# Tuning a minibinder against PagL, one variant at a time

The target is the lipid A 3-O-deacylase PagL from Celeribacter, a member of a family of outer-membrane β-barrel enzymes.

Target sequence: MGSSVIVALFLASIAHEGWQACHSPGGCFGRVEETPVYSFAAGPMRFEEEFDYGEVYLRYGFDRRYGPFQPIVGLSYADTGNFWAGFGGAWNLFDLDGFYGELSVMAGLYDNSGDADLGSALEFRSGLELGYEWDNGVRLGLSVDHRSNANTASDNPGMETVLLRVSVPVR

The binder has 79 residues and starts as: DDEELEEEEVIEIVLVLPDDDGELYIIDIVITISIDADGNLVIAANITVTKPDGTTRTFNFKFIVIELDNGGYAVILIQ

A model of the two together, with the target as the first chain:
């Protein structure tokens, strides 16, 4: 049994426990139906003091929101040959006349076989996005994302990505 | 004639990020938002990273957002 299976079981357990606690009536957050969202992002990536790399990042937001929390999954590919896939949550920070802020926090699996070795398969991804939402639900945002193994391994080089994101509602 | 002048909005954002030695990366993000002749939303990005040694790296791409007949959307990324 490889470390990837153990990480997958851990992530599934976290998702299961969070879902049960927050899905019950009167639980940790009020449940609200939400329009699913596809997101498409691209931009420069910084690894080990080099900002010469690029990343594309796909994200899906689920049809539920628990308070400000929307469950999300994501898949990224860097031109260093490295993939990452994860899950987590997105929180609306504000919505002012179409302008919005969003915080996302995710945990996932990073393929270290490419040129950007992050020191662990387990990599967390956090991001702050600011942008604008049109009346039809389409969003354009600028996000600064950070990947880190949170010092769960001896090496933690980390990575920063500056992304332009387009998000569209699923109909 | 559908060749009327298209509205175009240009947004420039500059980020300044230090490296480990305190020297600066400058990230100049130019976003051009327009509507094409078919009515699709076009978002073009030109992002220039200036390294501490003064050399640059430029990223160019665009998103085309297409409204489908069912009210949903398709997004095309072009480099």
């Amino acid at each position: 049994m490889g470390s990837s299976v153990i990480v997958a079981l851990f992530l599934a357990s976290i998702a299961h426990e969070g879902w049960q606690a927050c899905h019950s009536p009167g639980g940790c957050f009020g449940r609200v139906e939400e329009t699913p969202v596809y997101s498409f992002a691209a931009g420069p990536m910084r690894f080990e003091e080099e900002f010469d790399y690029g990343e594309v990042y796909l994200r899906y937001g689920f049809d539920r929101r628990y308070g400000p929390f929307q469950p999300i999954v994501g898949l990224s590919y860097a031109d260093t040959g490295n993939f990452w896939a994860g899950f987590g949550g997105a929180w609306n920070l504000f919505d002012l006349d179409g302008f919005y802020g969003e915080l996302s926090v995710m945990a996932g699996l990073y393929d270290n076989s490419g040129d950007a070795d992050l020191g662990s398969a387990l990599e967390f991804r956090s991001g702050l996005e600011l942008g604008y939402e049109w009346d039809n639900g389409v969003r354009l945002g600028l996000s600064v994302d950070h990947r880190s193994n949170a010092n769960t391994a001896s090496d933690n080089p980390g990575m920063e990505t500056v992304l332009l994101r387009v998000s569209v509602p699923v109909r | 004639d559908d060749e009327e002048l298209e509205e175009e909005e240009v947004i420039e954002i500059v980020l300044v990020l230090p490296d480990d030695d305190g020297e600066l990366y400058i990230i100049d993000i130019v976003i051009t938002i327009s509507i094409d002749a078919d009515g699709n939303l076009v978002i073009a990005a030109n992002i220039t990273v200036t390294k501490p040694d003064g050399t640059t790296r430029t990223f160019n791409f665009k998103f085309i957002v297409i409204e489908l007949d069912n009210g949903g959307y398709a997004v095309i990324l072009i480099q």

The site is a largely hydrophobic surface of target strands, bordered by loops that carry polar and charged residues. Five binder strands lie against it. Every structure and outcome here is a computed prediction, with no laboratory measurement behind it. Each variant is compared with the parent, the best design up to that point.

## 1. Position 72

When G to D at position 72 is introduced, the predicted complex is tighter. Glycine, in the binder's fifth strand, only grazes target R171, whereas aspartate hydrogen-bonds to that residue's backbone. This polar anchor at the edge of the site probably explains the gain, and the variant becomes the parent.

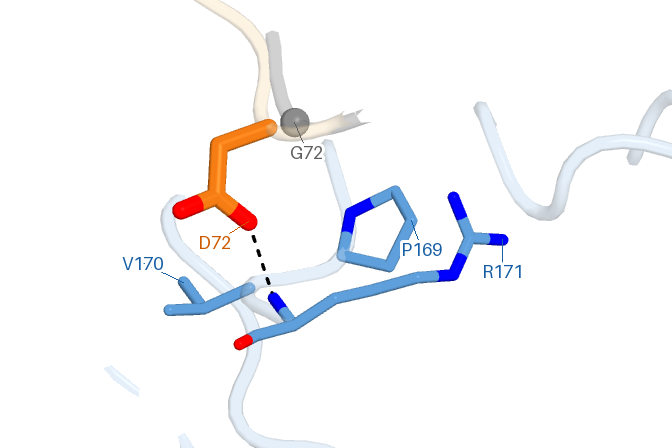
G to D at position 72 near target P169, V170 and R171, with the old side chain gray, the new one orange and target residues blue. Only one of the repeated predictions is pictured each time, with dashes for its possible hydrogen bonds; the text follows the consensus of the predictions, so the two can differ.

## 2. Positions 17, 27 and 41

This variant combines L to M at position 17, I to L at position 27 and L to M at position 41, and is predicted to be the stronger binder. In the first strand, L17 packs against target F51. The longer, flexible M17 also reaches R46, E160 and V162, and its backbone hydrogen-bonds to R46.

In the second strand, L27 keeps target F51 and adds V162, while position 41 stays against W134. Binder L15 loses contact with target L142. Fuller packing around F51 and V162 is a plausible cause, though no substitution can be credited alone. All three pass into the new parent.

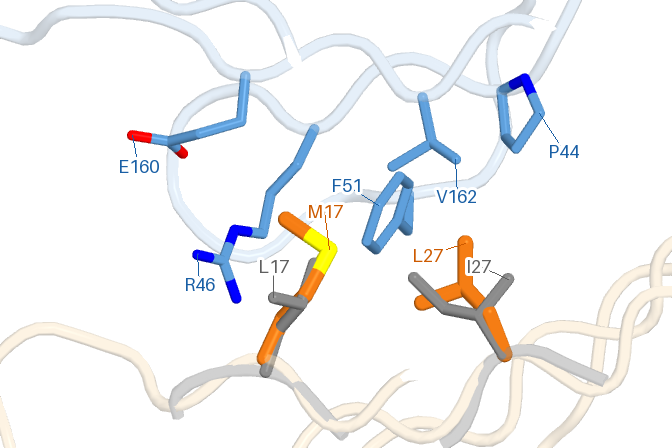
L to M at position 17 and I to L at position 27, with target P44, R46, F51, E160 and V162.

## 3. Positions 57, 63 and 65

According to the model, combining R to E at position 57, F to W at position 63 and V to T at position 65 decreases binding. All lie in the fourth strand. R57 hydrogen-bonds to the backbone of target D52; glutamate loses that bond and puts like charges together.

W63 adds contact with target A42 and a hydrogen bond to the F40 backbone, but binder F61 loses target L164. T65, like valine, makes only glancing contact. Charge repulsion may contribute, but the effects cannot be separated. The parent stays.

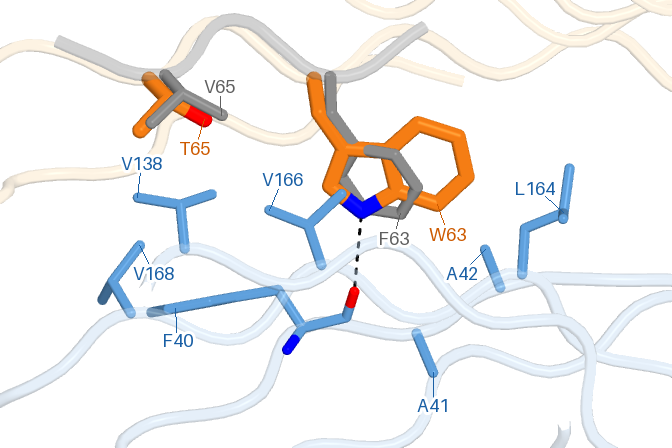
F to W at position 63 and V to T at position 65, with target F40, A41, A42, V138, L164, V166 and V168.

## 4. Positions 25, 35 and 65

After Y to D at position 25, I to N at position 35 and V to I at position 65, predicted binding is on par with the parent's. Y25, in the second strand, rests against target R46, E49 and F51 and hydrogen-bonds to the E49 backbone. Aspartate gives up E49 but keeps F51 and forms a salt bridge with R46. Position 35 has no lasting target contact either way, and I65 settles against V166. None is carried forward.

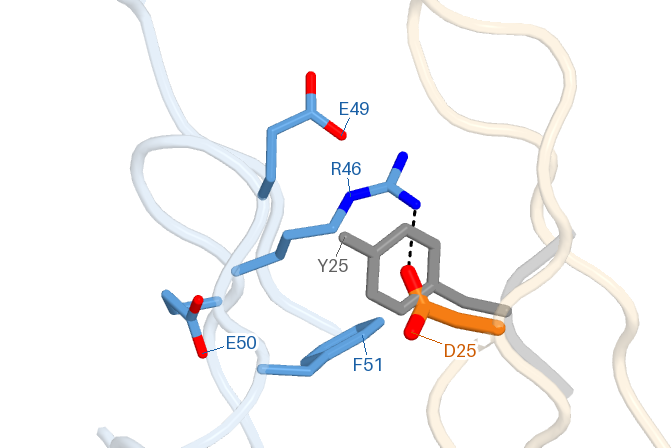
Y to D at position 25, with target R46, E49, E50 and F51.

## 5. Position 25

Introduced alone, Y to D at position 25 is a neutral change for predicted binding. The salt bridge to target R46 appears again, and seems to offset the loss of tyrosine's hydrogen bond and broader packing. The parent keeps Y25.

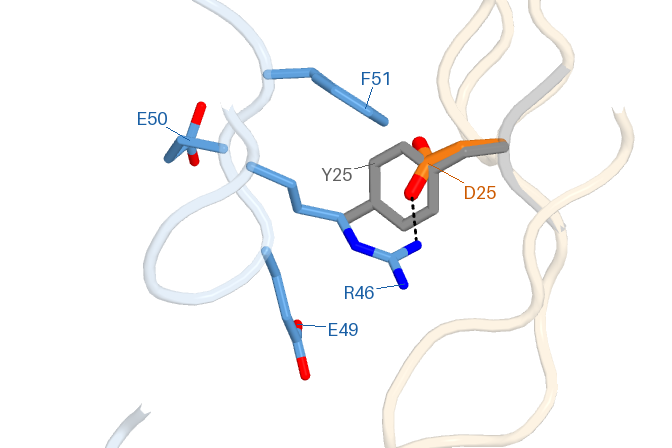
Y to D at position 25 as a single substitution, with target R46, E49, E50 and F51.

## 6. Positions 17, 29 and 31

With M to H at position 17, I to L at position 29 and I to Y at position 31, the modelled complex is much weaker. Histidine still touches target R46 and F51 but no longer reaches E160 or V162, and the backbones of binder residues 17 and 18 both lose their hydrogen bonds to R46.

L29 keeps target L142, and Y31 adds L140 to its L164 contact. The loosened first strand is a likely culprit, although the bulkier Y31 could also matter. The variant is discarded.

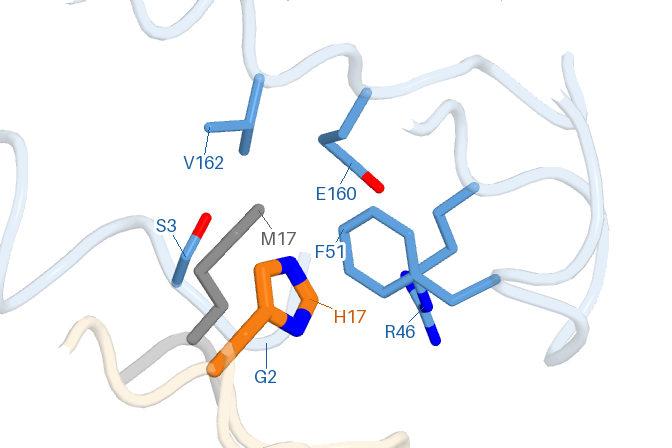
M to H at position 17, with target G2, S3, R46, F51, E160 and V162.

## 7. Position 74

The variant with A to T at position 74 is predicted to bind about as well as the parent. Neither residue makes stable contact with the target, which fits a fifth-strand side chain pointing away from it. Binder L15 regains target L142 without evident benefit, and A74 stays.

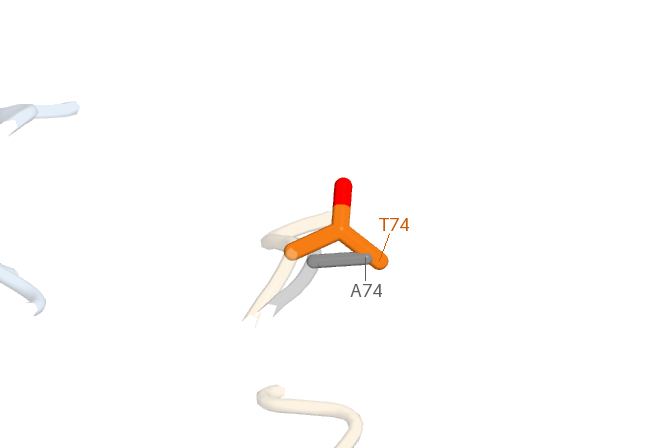
A to T at position 74, with no target residue close enough to be drawn.

## 8. Positions 5, 25 and 49

In the model, L to I at position 5, Y to W at position 25 and V to F at position 49 together decrease binding sharply. Position 5 lies in a loop with no persistent target contact. W25 touches target E49, E50 and F51 but loses R46 and the hydrogen bond to E49. In the third strand, F49 meets the same P44 and F51 as valine.

Nearby, binder R57 gains a salt bridge with target D52, while binder F59 loses contact with it. These shifts do not readily explain so large a drop; two enlarged side chains may crowd F51. The parent is retained.

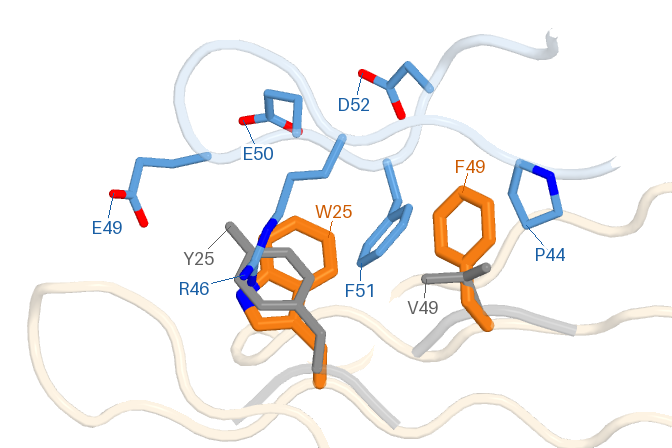
Y to W at position 25 and V to F at position 49, with target P44, R46, E49, E50, F51 and D52.

## 9. Positions 29, 57 and 63

Following I to Q at position 29, R to I at position 57 and F to I at position 63, predicted binding is far worse than the parent's. Q29 sets a polar amide against hydrophobic target L142, and I57 loses the hydrogen bond to the D52 backbone. F63 spans target F40, A41, L164 and V166, whereas isoleucine holds only V166. Each change could hurt, and none is kept.

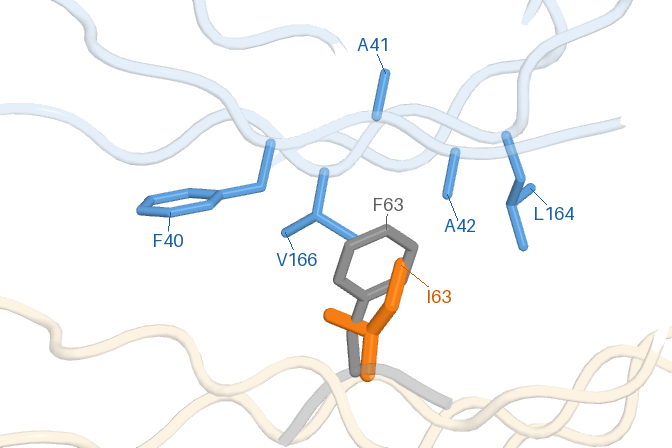
F to I at position 63, with target F40, A41, A42, L164 and V166.

## 10. Position 57

R to N at position 57 makes little difference to computed binding. Asparagine no longer packs against target D52 but preserves the hydrogen bond to its backbone, so positive charge seems dispensable here. Glutamate and isoleucine both lost this bond, though alongside other substitutions. R57 remains.

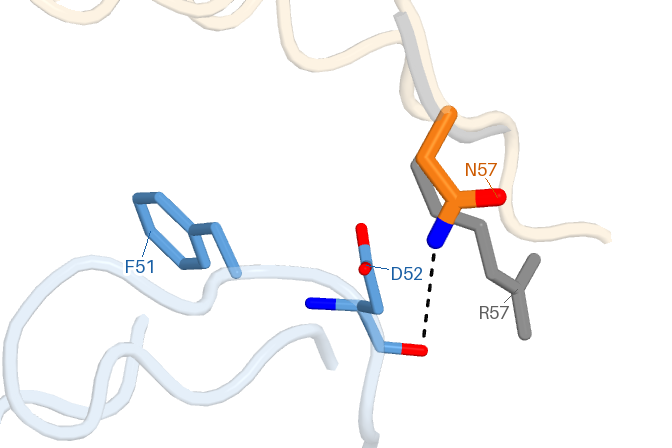
R to N at position 57, with target F51 and D52.

## 11. Position 77

With L to Y at position 77, the predicted complex is about as tight as before. Both side chains, late in the fifth strand, lie against target A42 and V56. The larger ring finds no new partner, while binder F63 loses target L164 and binder V75 loses V166. The parent keeps leucine.

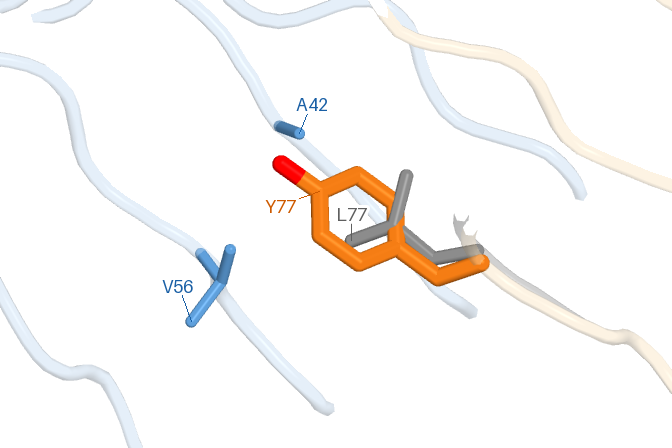
L to Y at position 77, with target A42 and V56.

## 12. Position 59

The variant carrying P in place of F at position 59 is predicted to be the weaker binder. F59 covers target P44, D52 and Y53, and proline maintains none of these contacts. Proline also lacks the backbone NH used in strand pairing, so both lost packing and a disturbed fourth strand may contribute. F59 stays.

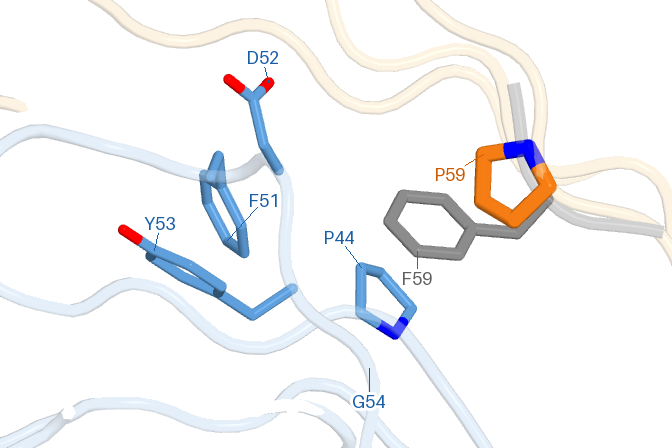
F to P at position 59, with target P44, F51, D52, Y53 and G54.

## 13. Position 73

According to the model, Y to R at position 73 greatly decreases binding. Y73, in the fifth strand, hydrogen-bonds to target N136 and packs against it, V138, V168 and P169. With arginine the binder adopts a different pose, where R73 meets target H146 and P157 and forms a salt bridge with E160. Tyrosine's ring and hydroxyl probably help secure the original placement, and the new contacts do not compensate. The variant is dropped.

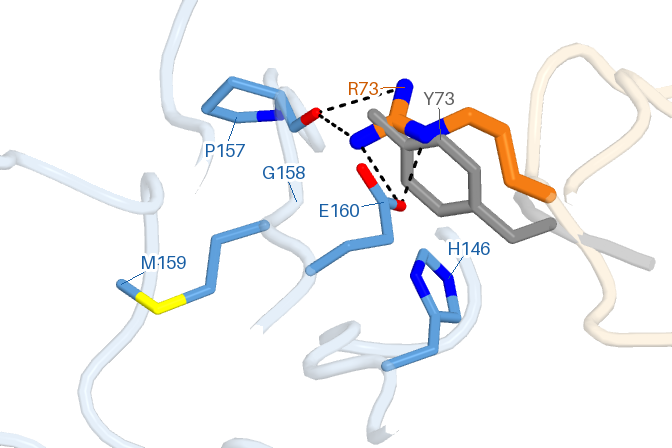
Y to R at position 73, with the old binder overlaid on the new pose, near target H146, P157, G158, M159 and E160.

## 14. Position 61

After F to I at position 61, expected binding is level with the parent's. The fourth-strand ring touches target A42, G43 and L164, while isoleucine keeps only A42. Binder I31 and F63 also cover L164 in the parent, which may explain the tolerance. F61 is retained.

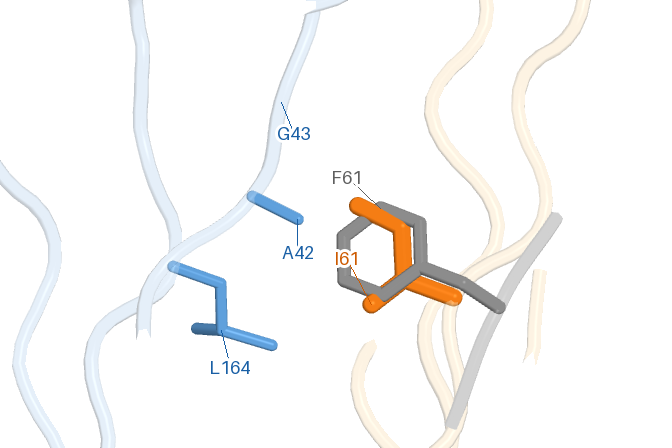
F to I at position 61, with target A42, G43 and L164.

## 15. Position 65

V to L at position 65 is a neutral change in the prediction. Leucine turns valine's light contact with target V138 and V166 into real packing, but binder Y73 loses target P169 and binder V75 loses V166. The gains and losses appear to cancel, and V65 stays.

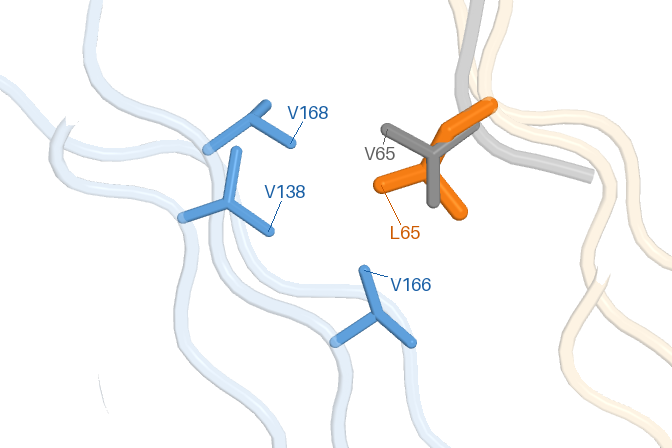
V to L at position 65, with target V138, V166 and V168.

## What this target wants from a binder

The best design is variant 2, carrying D72, M17, L27 and M41. It is predicted to bind far better than the starting design, with a confidently modelled interface.

Final sequence: DDEELEEEEVIEIVLVMPDDDGELYILDIVITISIDADGNMVIAANITVTKPDGTTRTFNFKFIVIELDNGDYAVILIQ

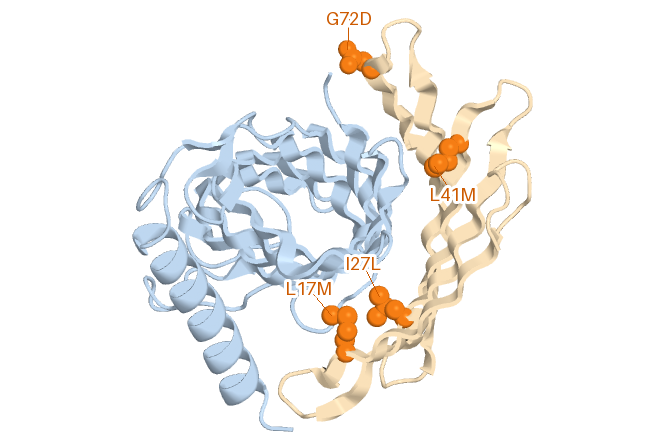
The whole final complex, with the target pale blue, the binder pale orange and side chains that differ from the start as orange spheres.

The predictions favor a broad hydrophobic binder face. Aliphatic side chains at positions 17 and 27 cover target F51 and V162, while I29, I31, I33, M41 and I43 line target W134, L140, L142 and L164. The clearest single-substitution evidence supports F59 against target P44 and Y53, and Y73 beside target N136. F63 also looks worth keeping, though it is only changed alongside other residues.

At the rim, the predictions favor hydrogen bonds: binder D72 to the backbone of target R171, R or N at position 57 to the D52 backbone, and the first strand's backbone to R46. Positions 25, 61, 65, 74 and 77 accept some replacements without predicted gain.

They disfavor proline at position 59 and arginine at position 73. Less certainly, they warn against negative charge beside target D52, extra bulk around F51 and polar replacements at positions 17 and 29.